# Fitting a nanobody to a PqqD family protein

The site on this PqqD family protein from Micromonosporaceae posed a mixed chemical problem. Greasy side chains lay among acids, arginines and histidines, beside a strand whose backbone offered hydrogen bonds. A binder had to cover the nonpolar surface without stranding polar groups away from water.

The target sequence: MTGAAEPVYRVAPAGTAWRRAGDEIVVLDTTSSVYFGLDRSGALLWTRLVDGATSTELVAALTADTPVPAERAVADVRRFLDALLHHGLIQST

The starting nanobody (VHH): QVQLQESGGGLVQAGGSLRLSCKASGIILSEFFNTWYRQAPGKERELVALIAPFIRTSTVDSVKGRFTISRDNVQNTVYLEMNNLKPEDTAVYYCNAIITSRGLDYWGQGTQVTVSS

In silico complex, binder last:
């Protein structure tokens, strides 16, 4: 029996290819042939998403790496996840 | 009442440039991730550009290097700068603002871009 829990986000197992390019990552949606370039912060978060992560864990990873206000980090992570979800690059459980 | 209103479309010669605008009311665009799509007659709608944190670029190959998305938060407006236009860029261009986690997905009515040879 599961109670209410924070969603876990994970890179979609099908239709997504990616590779590291320096401290950045390039993601390909293989169904649409659209490329998504992830900057250094995006690549950091993507690496966590490969193994599965909650929004809270992603915010913690971002703020540990980059000195930004917590409210900014929460908002930016939300918008990042929204974009990845919309394009089918990640999924939630 | 949420509205997204595209403007700046029209007829332009091949090699020319256009700047599309998408002005929003009823929402604050910077709270959303913002996208431009286009749809040519008989074709599926395709992503042209998006703006979101930590994502440097997102384009289809056919427009790579020619189109640039930007946002003016004071004017609550998203732009698409289109350079070196080609006849195959002829389409209706749509502005889109999304918060996926909240099920919010707003579309403009579109603006026609026609590129003549």
């Amino acid at each position: 029996m599961t109670g209410a829990a924070e969603p876990v986000y994970r890179v979609a197992p099908a239709g997504t290819a990616w590779r590291r390019a320096g401290d950045e990552i390039v993601v390909l949606d293989t169904t649409s042939s659209v490329y998504f370039g992830l900057d250094r912060s995006g690549a950091l978060l993507w690496t966590r998403l490969v193994d599965g992560a909650t929004s809270t864990e992603l915010v913690a990873a971002l703020t540990a790496d980059t000195p930004v206000p917590a409210e900014r980090a929460v908002a930016d992570v939300r918008r990042f996840l929204d974009a990845l979800l919309h394009h089918g690059l990640i999924q939630s459980t | 009442q949420v509205q997204l209103q595209e403007s700046g479309g029209g007829l332009v010669q091949a090699g020319g440039s256009l700047r599309l605008s998408c002005k929003a009311s009823g929402i604050i665009l910077s709270e959303f991730f913002n996208t431009w799509y286009r749809q040519a007659p008989g074709k599926e709608r395709e992503l042209v550009a998006l703006i979101a944190p930590f994502i440097r670029t997102s384009t289809v190959d056919s427009v790579k290097g020619r189109f640039t998305i930007s946002r003016d938060n004071v004017q609550n407006t998203v732009y698409l700068e289109m350079n070196n236009l080609k006849p195959e860029d002829t389409a209706v261009y749509y502005c889109n603002a999304i918060i996926t986690s909240r099920g919010l997905d707003y579309w403009g009515q579109g603006t026609q871009v026609t590129v003549s040879s």

All structures and changes in binding here came from a prediction model, not from lab experiments. Residues are numbered sequentially along each chain, not by an antibody scheme. Each variant was made from the baseline, the best design up to that point, and compared with it.

## Leu50Phe + Phe54Leu

This pair of CDR2 replacements scored far below the starting design. The binder's Leu50 had rested on target Phe36, while its Phe54 had filled a pocket lined by target Ser41, Gly42, Leu45, Leu62, Asp76 and Phe80. The variant had no reliable predicted pose. Crowding at 50 or underfilling at 54 could have been responsible.

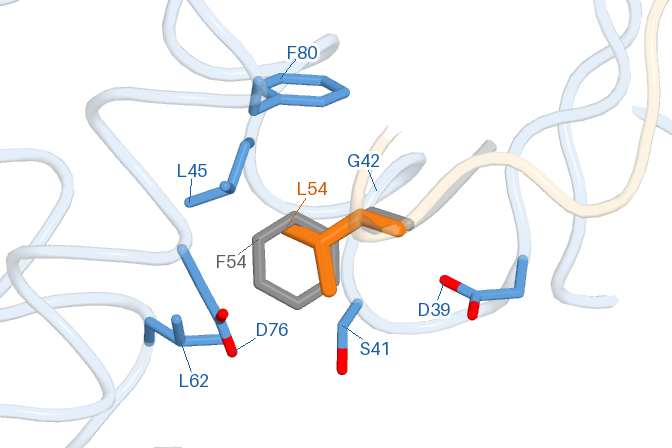
Phe54Leu near target Leu45, Leu62 and Phe80, with the old side chain in gray, the new one in orange and target residues in blue. Only one of the repeated predictions is pictured each time, with dashes for its possible hydrogen bonds; the discussion ignores those that don't recur across predictions.

## Leu50Ala

With Leu50Ala alone, computed binding went down sharply, and the model could not place the nanobody with confidence. Alanine's methyl group was probably too short to cover target Phe36 as the branched leucine had.

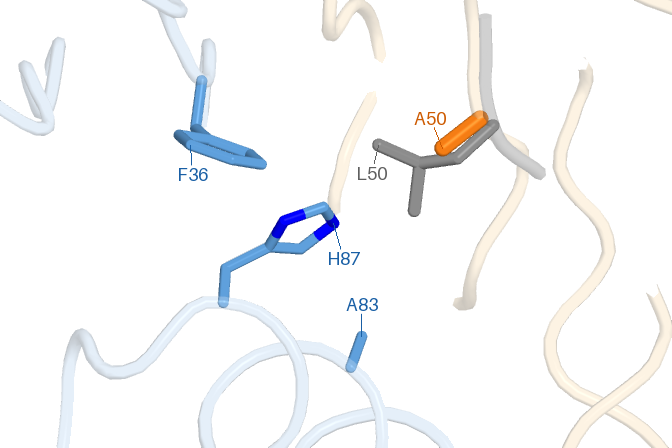
Leu50Ala with target Phe36, Ala83 and His87.

## Arg56Leu

Arg56Leu in CDR2 was much less likely to bind, by the model. The arginine had formed a salt bridge with target Glu24 and a backbone hydrogen bond with target Gly37. No dependable pose emerged with leucine, which suggested that a purely greasy side chain was a poor neighbor for the acid.

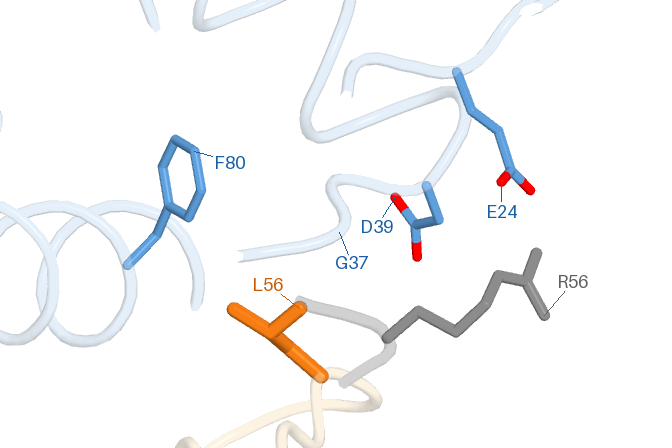
Arg56Leu, laid onto the earlier pose, with target Glu24, Gly37 and Asp39.

## Phe33Gln

Phe33Gln in CDR1 scored above the baseline and was kept. The phenylalanine had lain against target Asp82, Ala83 and His86. Glutamine still touched Ala83 and added a hydrogen bond to target His87. Nearby, the binder's Thr100 traded its contacts with Asp82 for a hydrogen bond to His86. An amide may have suited this polar patch better than a ring that could only pack against it.

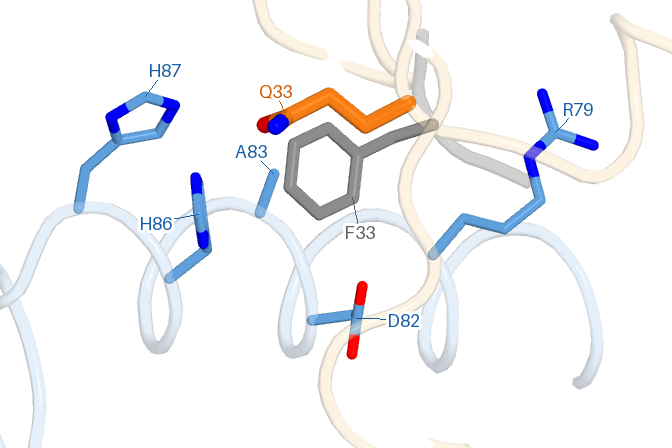
Phe33Gln with target Asp82, Ala83, His86 and His87.

## Pro53Val

Computed binding went up with Pro53Val in CDR2, which joined Gln33 in the baseline. Proline had packed against target Asp76 and Arg79, and valine kept both while also reaching target Phe80. The extra contact may have helped, but so might the release of proline's ring constraint on the loop backbone.

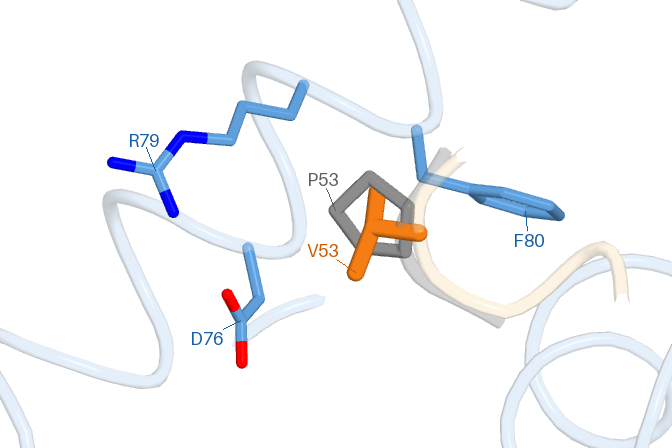
Pro53Val with target Asp76, Arg79 and Phe80.

## Phe54Arg

Phe54Arg scored far below the baseline and left the model without a trustworthy pose. Phenylalanine had sat against target Leu45, Leu62 and Phe80. Putting a charged group among them would mean stripping away its water, a cost that the nearby target Asp76 apparently could not repay.

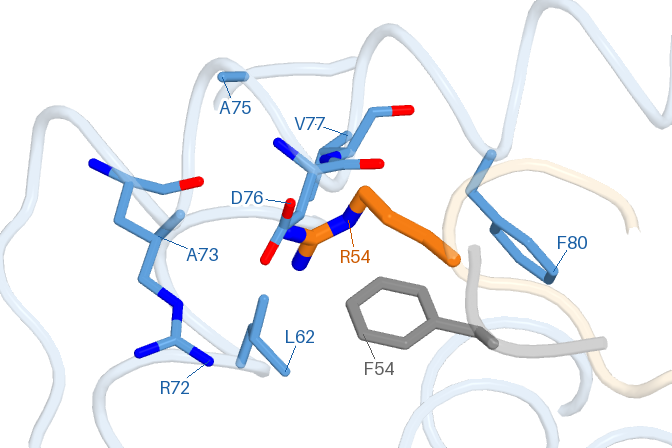
Phe54Arg, laid onto the earlier pose, with target Leu62, Asp76 and Phe80.

## Gln33Arg

By the model, Gln33Arg made the nanobody far less likely to bind. Glutamine's hydrogen bond to target His87 gave way to one from arginine to target His86, with packing on Ala83. Farther off, binder residues 57 to 59 lost their hydrogen bonds to the target backbone at Tyr35 and Gly37. The longer, charged side chain may have nudged the binder away from that strand.

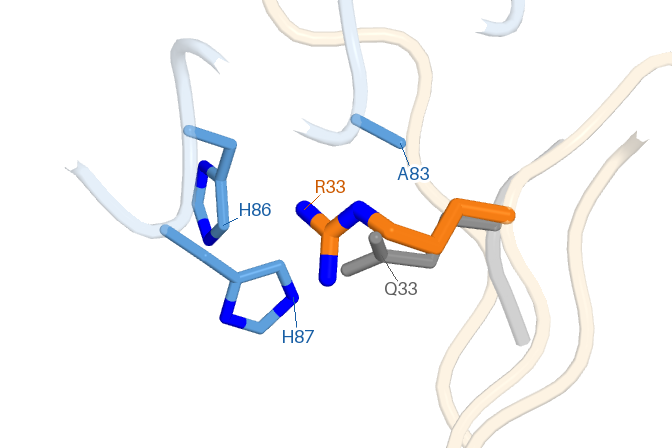
Gln33Arg with target Ala83, His86 and His87.

## Leu50Asp

Computed binding fell steeply with Leu50Asp. In this baseline, leucine packed against both Phe36 and His87 of the target. Aspartate formed a hydrogen bond to His87 but gave up the packing. One polar bond seemed poor compensation for placing a charge beside an aromatic ring and leaving that ring uncovered.

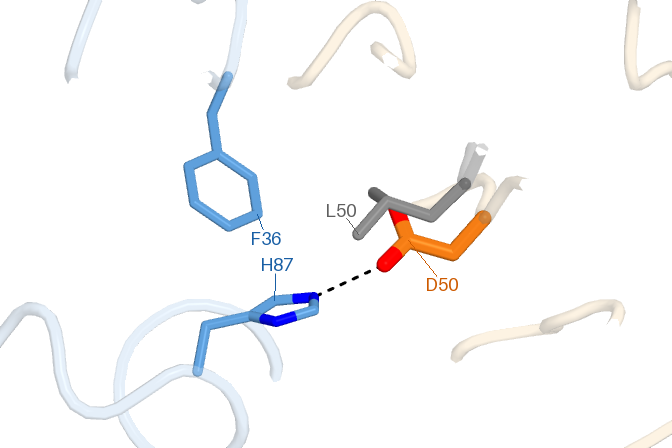
Leu50Asp with target Phe36 and His87.

## Ile55Ser

Ile55Ser in CDR2 came in far below the baseline, with no convincing pose. Isoleucine had leaned on target Phe80, the same ring that the binder's Phe54 touched. Serine, small and polar, presumably could not complete this hydrophobic cluster.

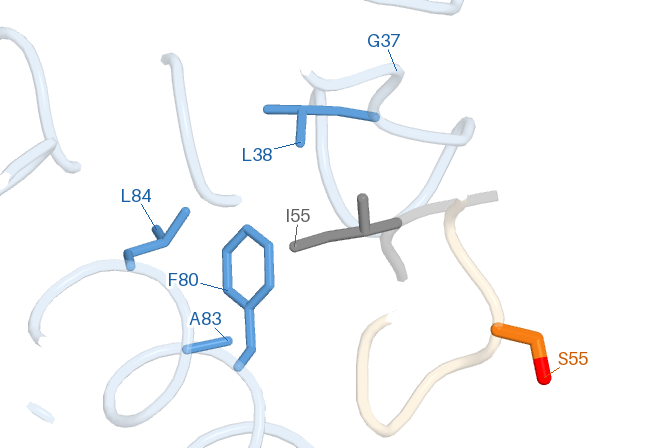
Ile55Ser, laid onto the earlier pose, with target Leu38, Phe80 and Leu84.

## Arg56Lys + Ile99Asp

Together, Arg56Lys in CDR2 and Ile99Asp in CDR3 raised computed binding, and both were carried forward. Lysine preserved the backbone bond to target Gly37 and lay against target Asp39, though arginine's salt bridge to Glu24 was absent in this model.

Isoleucine at 99 had only grazed target Asp82. Aspartate formed a salt bridge with target Arg78, despite sitting near the like charge of Asp82, and the binder's Ser101 switched its hydrogen bond from Asp82 to Arg78. The new charge pair was a plausible benefit, but neither replacement was tested alone.

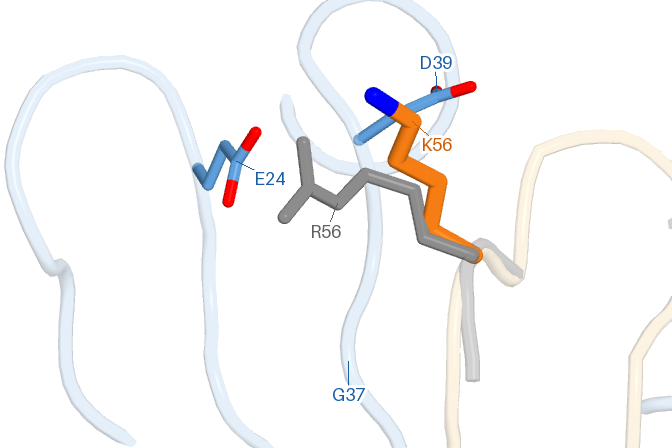
Arg56Lys with target Glu24, Gly37 and Asp39.

## Phe54Lys

The Phe54Lys variant was much less likely to bind, according to the model. Lysine stayed in the pocket, forming a salt bridge with target Asp76 and a hydrogen bond with target Ser41, but lost phenylalanine's contact with target Leu45. As with arginine, burying a charge and giving up the ring probably cost more than polar bonds could return.

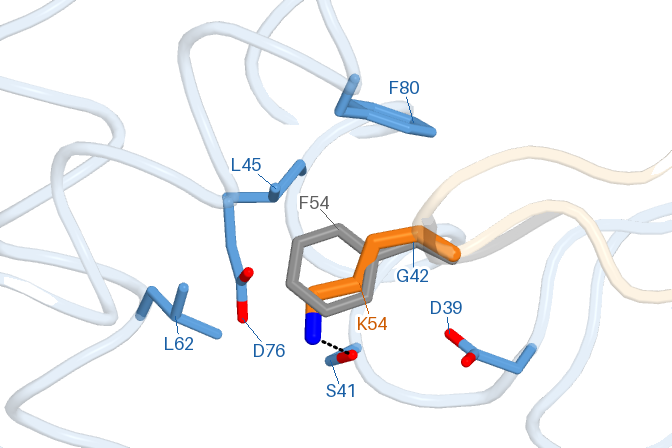
Phe54Lys with target Ser41, Leu45, Asp76 and Phe80.

## Phe54Tyr + Arg102Thr

Combining Phe54Tyr with Arg102Thr in CDR3 lowered computed binding. Tyrosine retained nearly all of phenylalanine's pocket contacts. Threonine removed a positive charge from beside target Arg78, seemingly a relief, but made no lasting contact itself, and the salt bridge from the binder's Asp99 to Arg78 disappeared. This variant alone could not show which replacement was responsible.

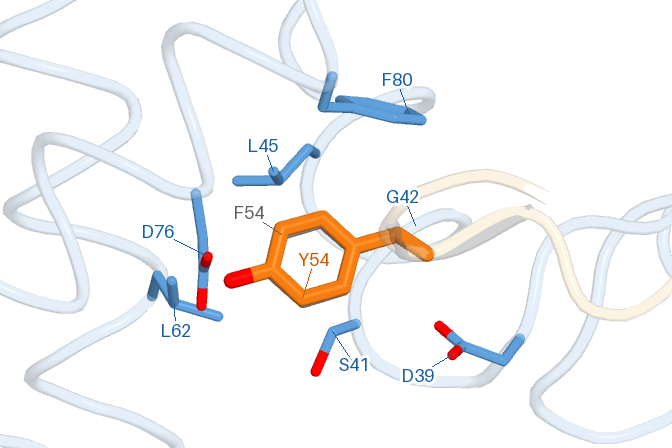
Phe54Tyr with target Ser41, Leu45, Leu62 and Phe80.

## Val53Pro

Restoring proline with Val53Pro scored below the baseline. Position 53 held on to target Asp76 and Arg79 but no longer reached Phe80, and the binder's Ser58 lost its hydrogen bond to the backbone of target Gly37. The preference for valine over proline thus held with Lys56 and Asp99 present.

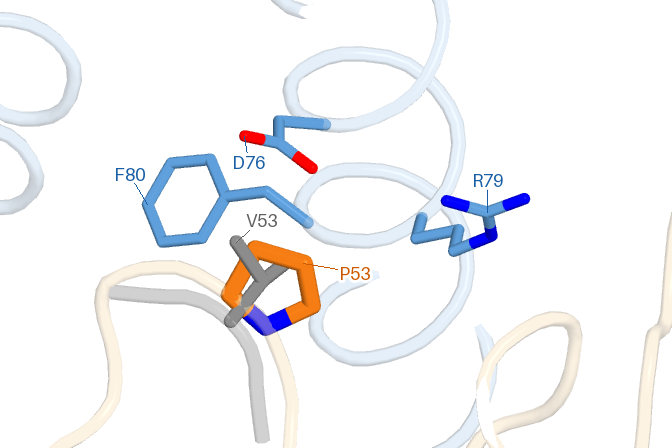
Val53Pro with target Asp76, Arg79 and Phe80.

## Phe54Pro

Computed binding dropped a long way with Phe54Pro, and the pose became uncertain. Besides filling the pocket, Phe54 had made a backbone hydrogen bond with target Asp39. Proline lacks both the aromatic ring and a backbone NH, so it may have undermined both interactions.

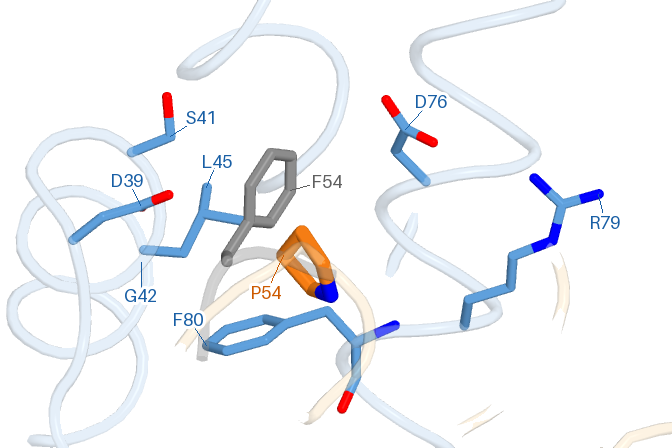
Phe54Pro, laid onto the earlier pose, with target Asp39, Leu45 and Phe80.

## Leu50Pro

Leu50Pro scored far below the baseline. Proline still touched target Phe36 and His87, as leucine had, so the local contacts did not explain the drop. Elsewhere, the binder's Ser58 lost its bond to target Gly37 and its Asp99 lost the salt bridge to target Arg78. Proline may have distorted the nanobody strand leading into CDR2.

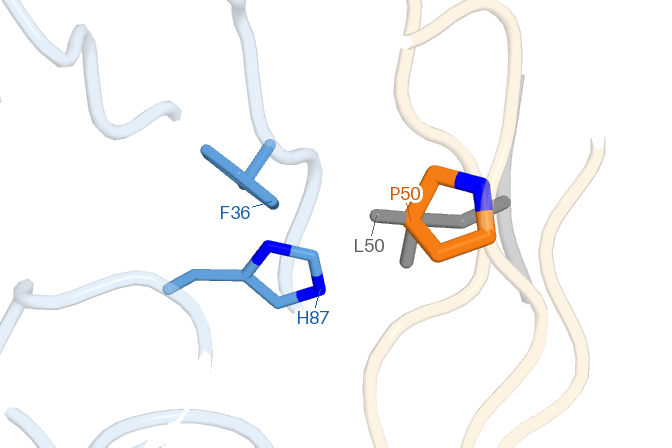
Leu50Pro with target Phe36 and His87.

## Thr57Asn

Thr57Asn in CDR2 was more likely to bind, by the model, and became the baseline. Threonine had made a backbone hydrogen bond with target Gly37, which asparagine merely brushed. The binder's Leu50 also let go of target His87, and its Val53 of target Phe80. These losses offered no explanation for the gain.

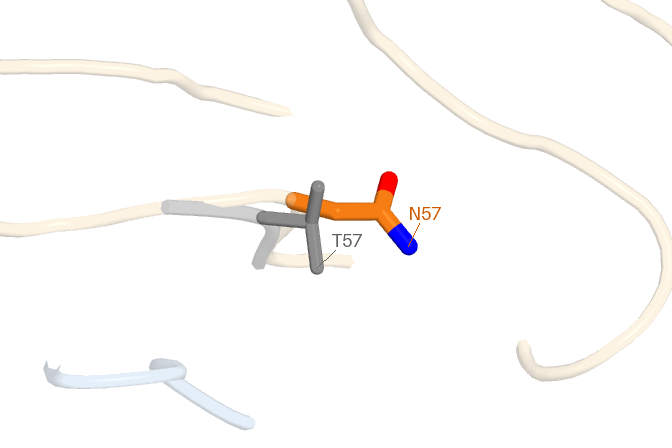
Thr57Asn, with no target residue close enough to be drawn.

## Val53Ile

Val53Ile scored about level with the baseline, so valine stayed. Isoleucine kept the packing on target Asp76 and Arg79, and its extra carbon recovered the contact with target Phe80. Since that brought no gain, valine's advantage over proline may have owed more to backbone behavior than to reaching the ring.

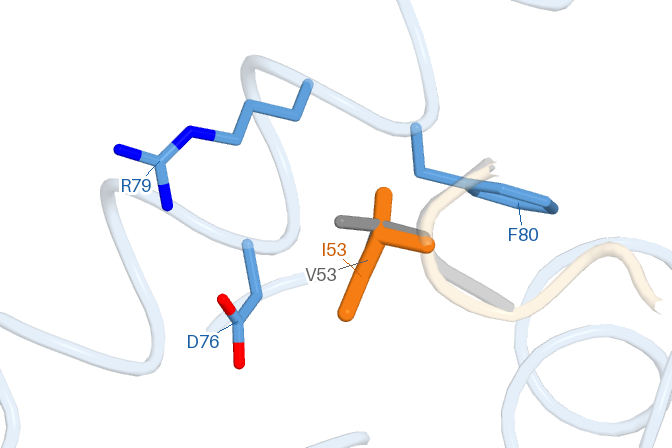
Val53Ile with target Asp76, Arg79 and Phe80.

## Phe54Pro with Asn57

Tried on the baseline containing Asn57, Phe54Pro again sent computed binding far down. The model found no firm pose to replace the one in which phenylalanine had filled the pocket and bonded to the backbone of target Asp39. The change at 57 had not made proline tolerable.

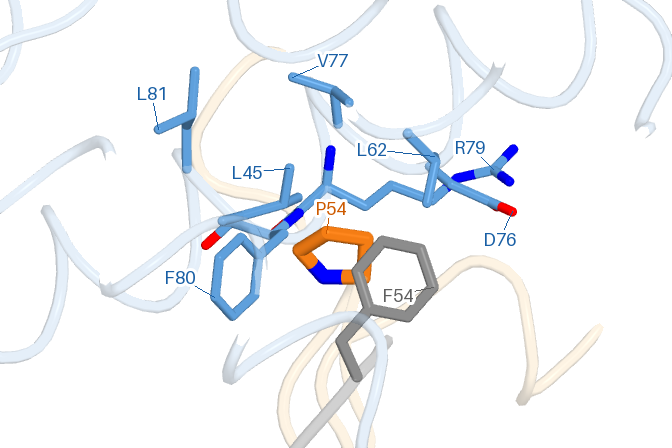
Phe54Pro, laid onto the earlier pose, with target Leu45, Leu62 and Phe80.

## Phe54Tyr

On its own, Phe54Tyr left computed binding essentially unchanged, and phenylalanine was retained. Tyrosine reproduced the pocket contacts and the backbone bond with target Asp39, so the site appeared to accept a hydroxyl on the ring without rewarding it. That pointed to Arg102Thr as the likelier cause of the earlier pair's decline, although the baselines differed at position 57.

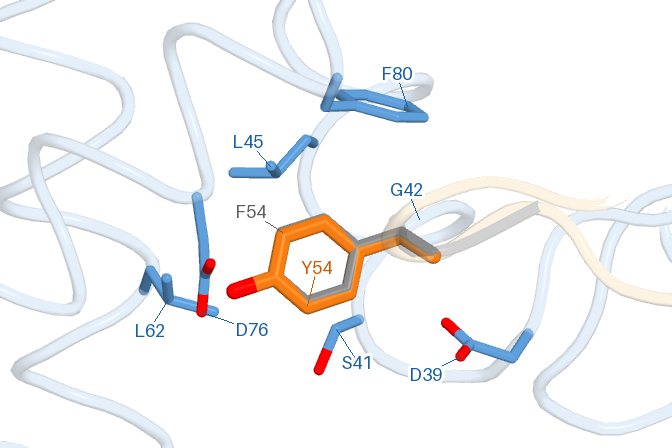
Phe54Tyr with target Asp39, Leu45, Leu62 and Phe80.

## What this target wants from a binder

The best design carried Phe33Gln + Pro53Val + Arg56Lys + Thr57Asn + Ile99Asp. It scored far above the start, with a confidently predicted interface.

Its sequence: QVQLQESGGGLVQAGGSLRLSCKASGIILSEFQNTWYRQAPGKERELVALIAVFIKNSTVDSVKGRFTISRDNVQNTVYLEMNNLKPEDTAVYYCNAIDTSRGLDYWGQGTQVTVSS

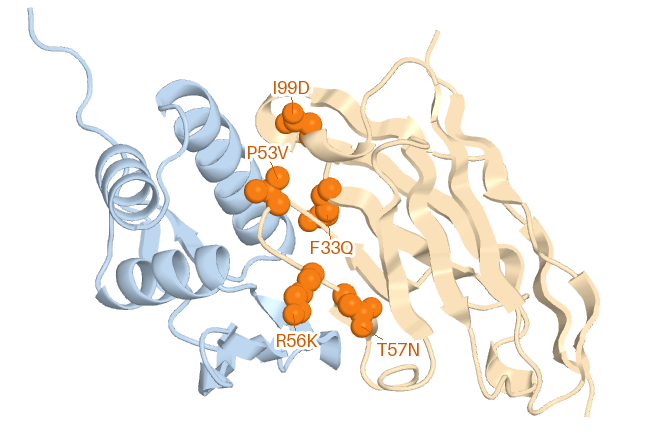
The final complex, with the target in pale blue, the binder in pale orange and side chains that differ from the start as orange spheres.

The predictions favored a hydrophobic core built on CDR2. Binder position 54 needed an aromatic ring, phenylalanine or tyrosine, in the pocket formed by target Leu45, Leu62 and Phe80. Ile55 covered target Phe80 and Leu50 covered target Phe36, while valine or isoleucine served at 53. Alongside this core, the backbones of binder residues 54, 56, 59 and 61 paired with target Asp39, Gly37, Tyr35 and Ser33.

Around the edge, the model favored matched polar groups: glutamine at 33 for target His87, and a positive residue at 56, where lysine formed a salt bridge with target Glu24 in the final complex. Aspartate at 99 paired with target Arg78, though its own contribution was never isolated. Asparagine was preferred at 57 for reasons the contacts did not reveal.

The predictions argued against charges at 50 or 54, even ones that found a partner, and against small residues at 50 or 55. They also disfavored proline at 50, 53 or 54, arginine at 33, leucine at 56 and, less certainly, threonine in place of Arg102.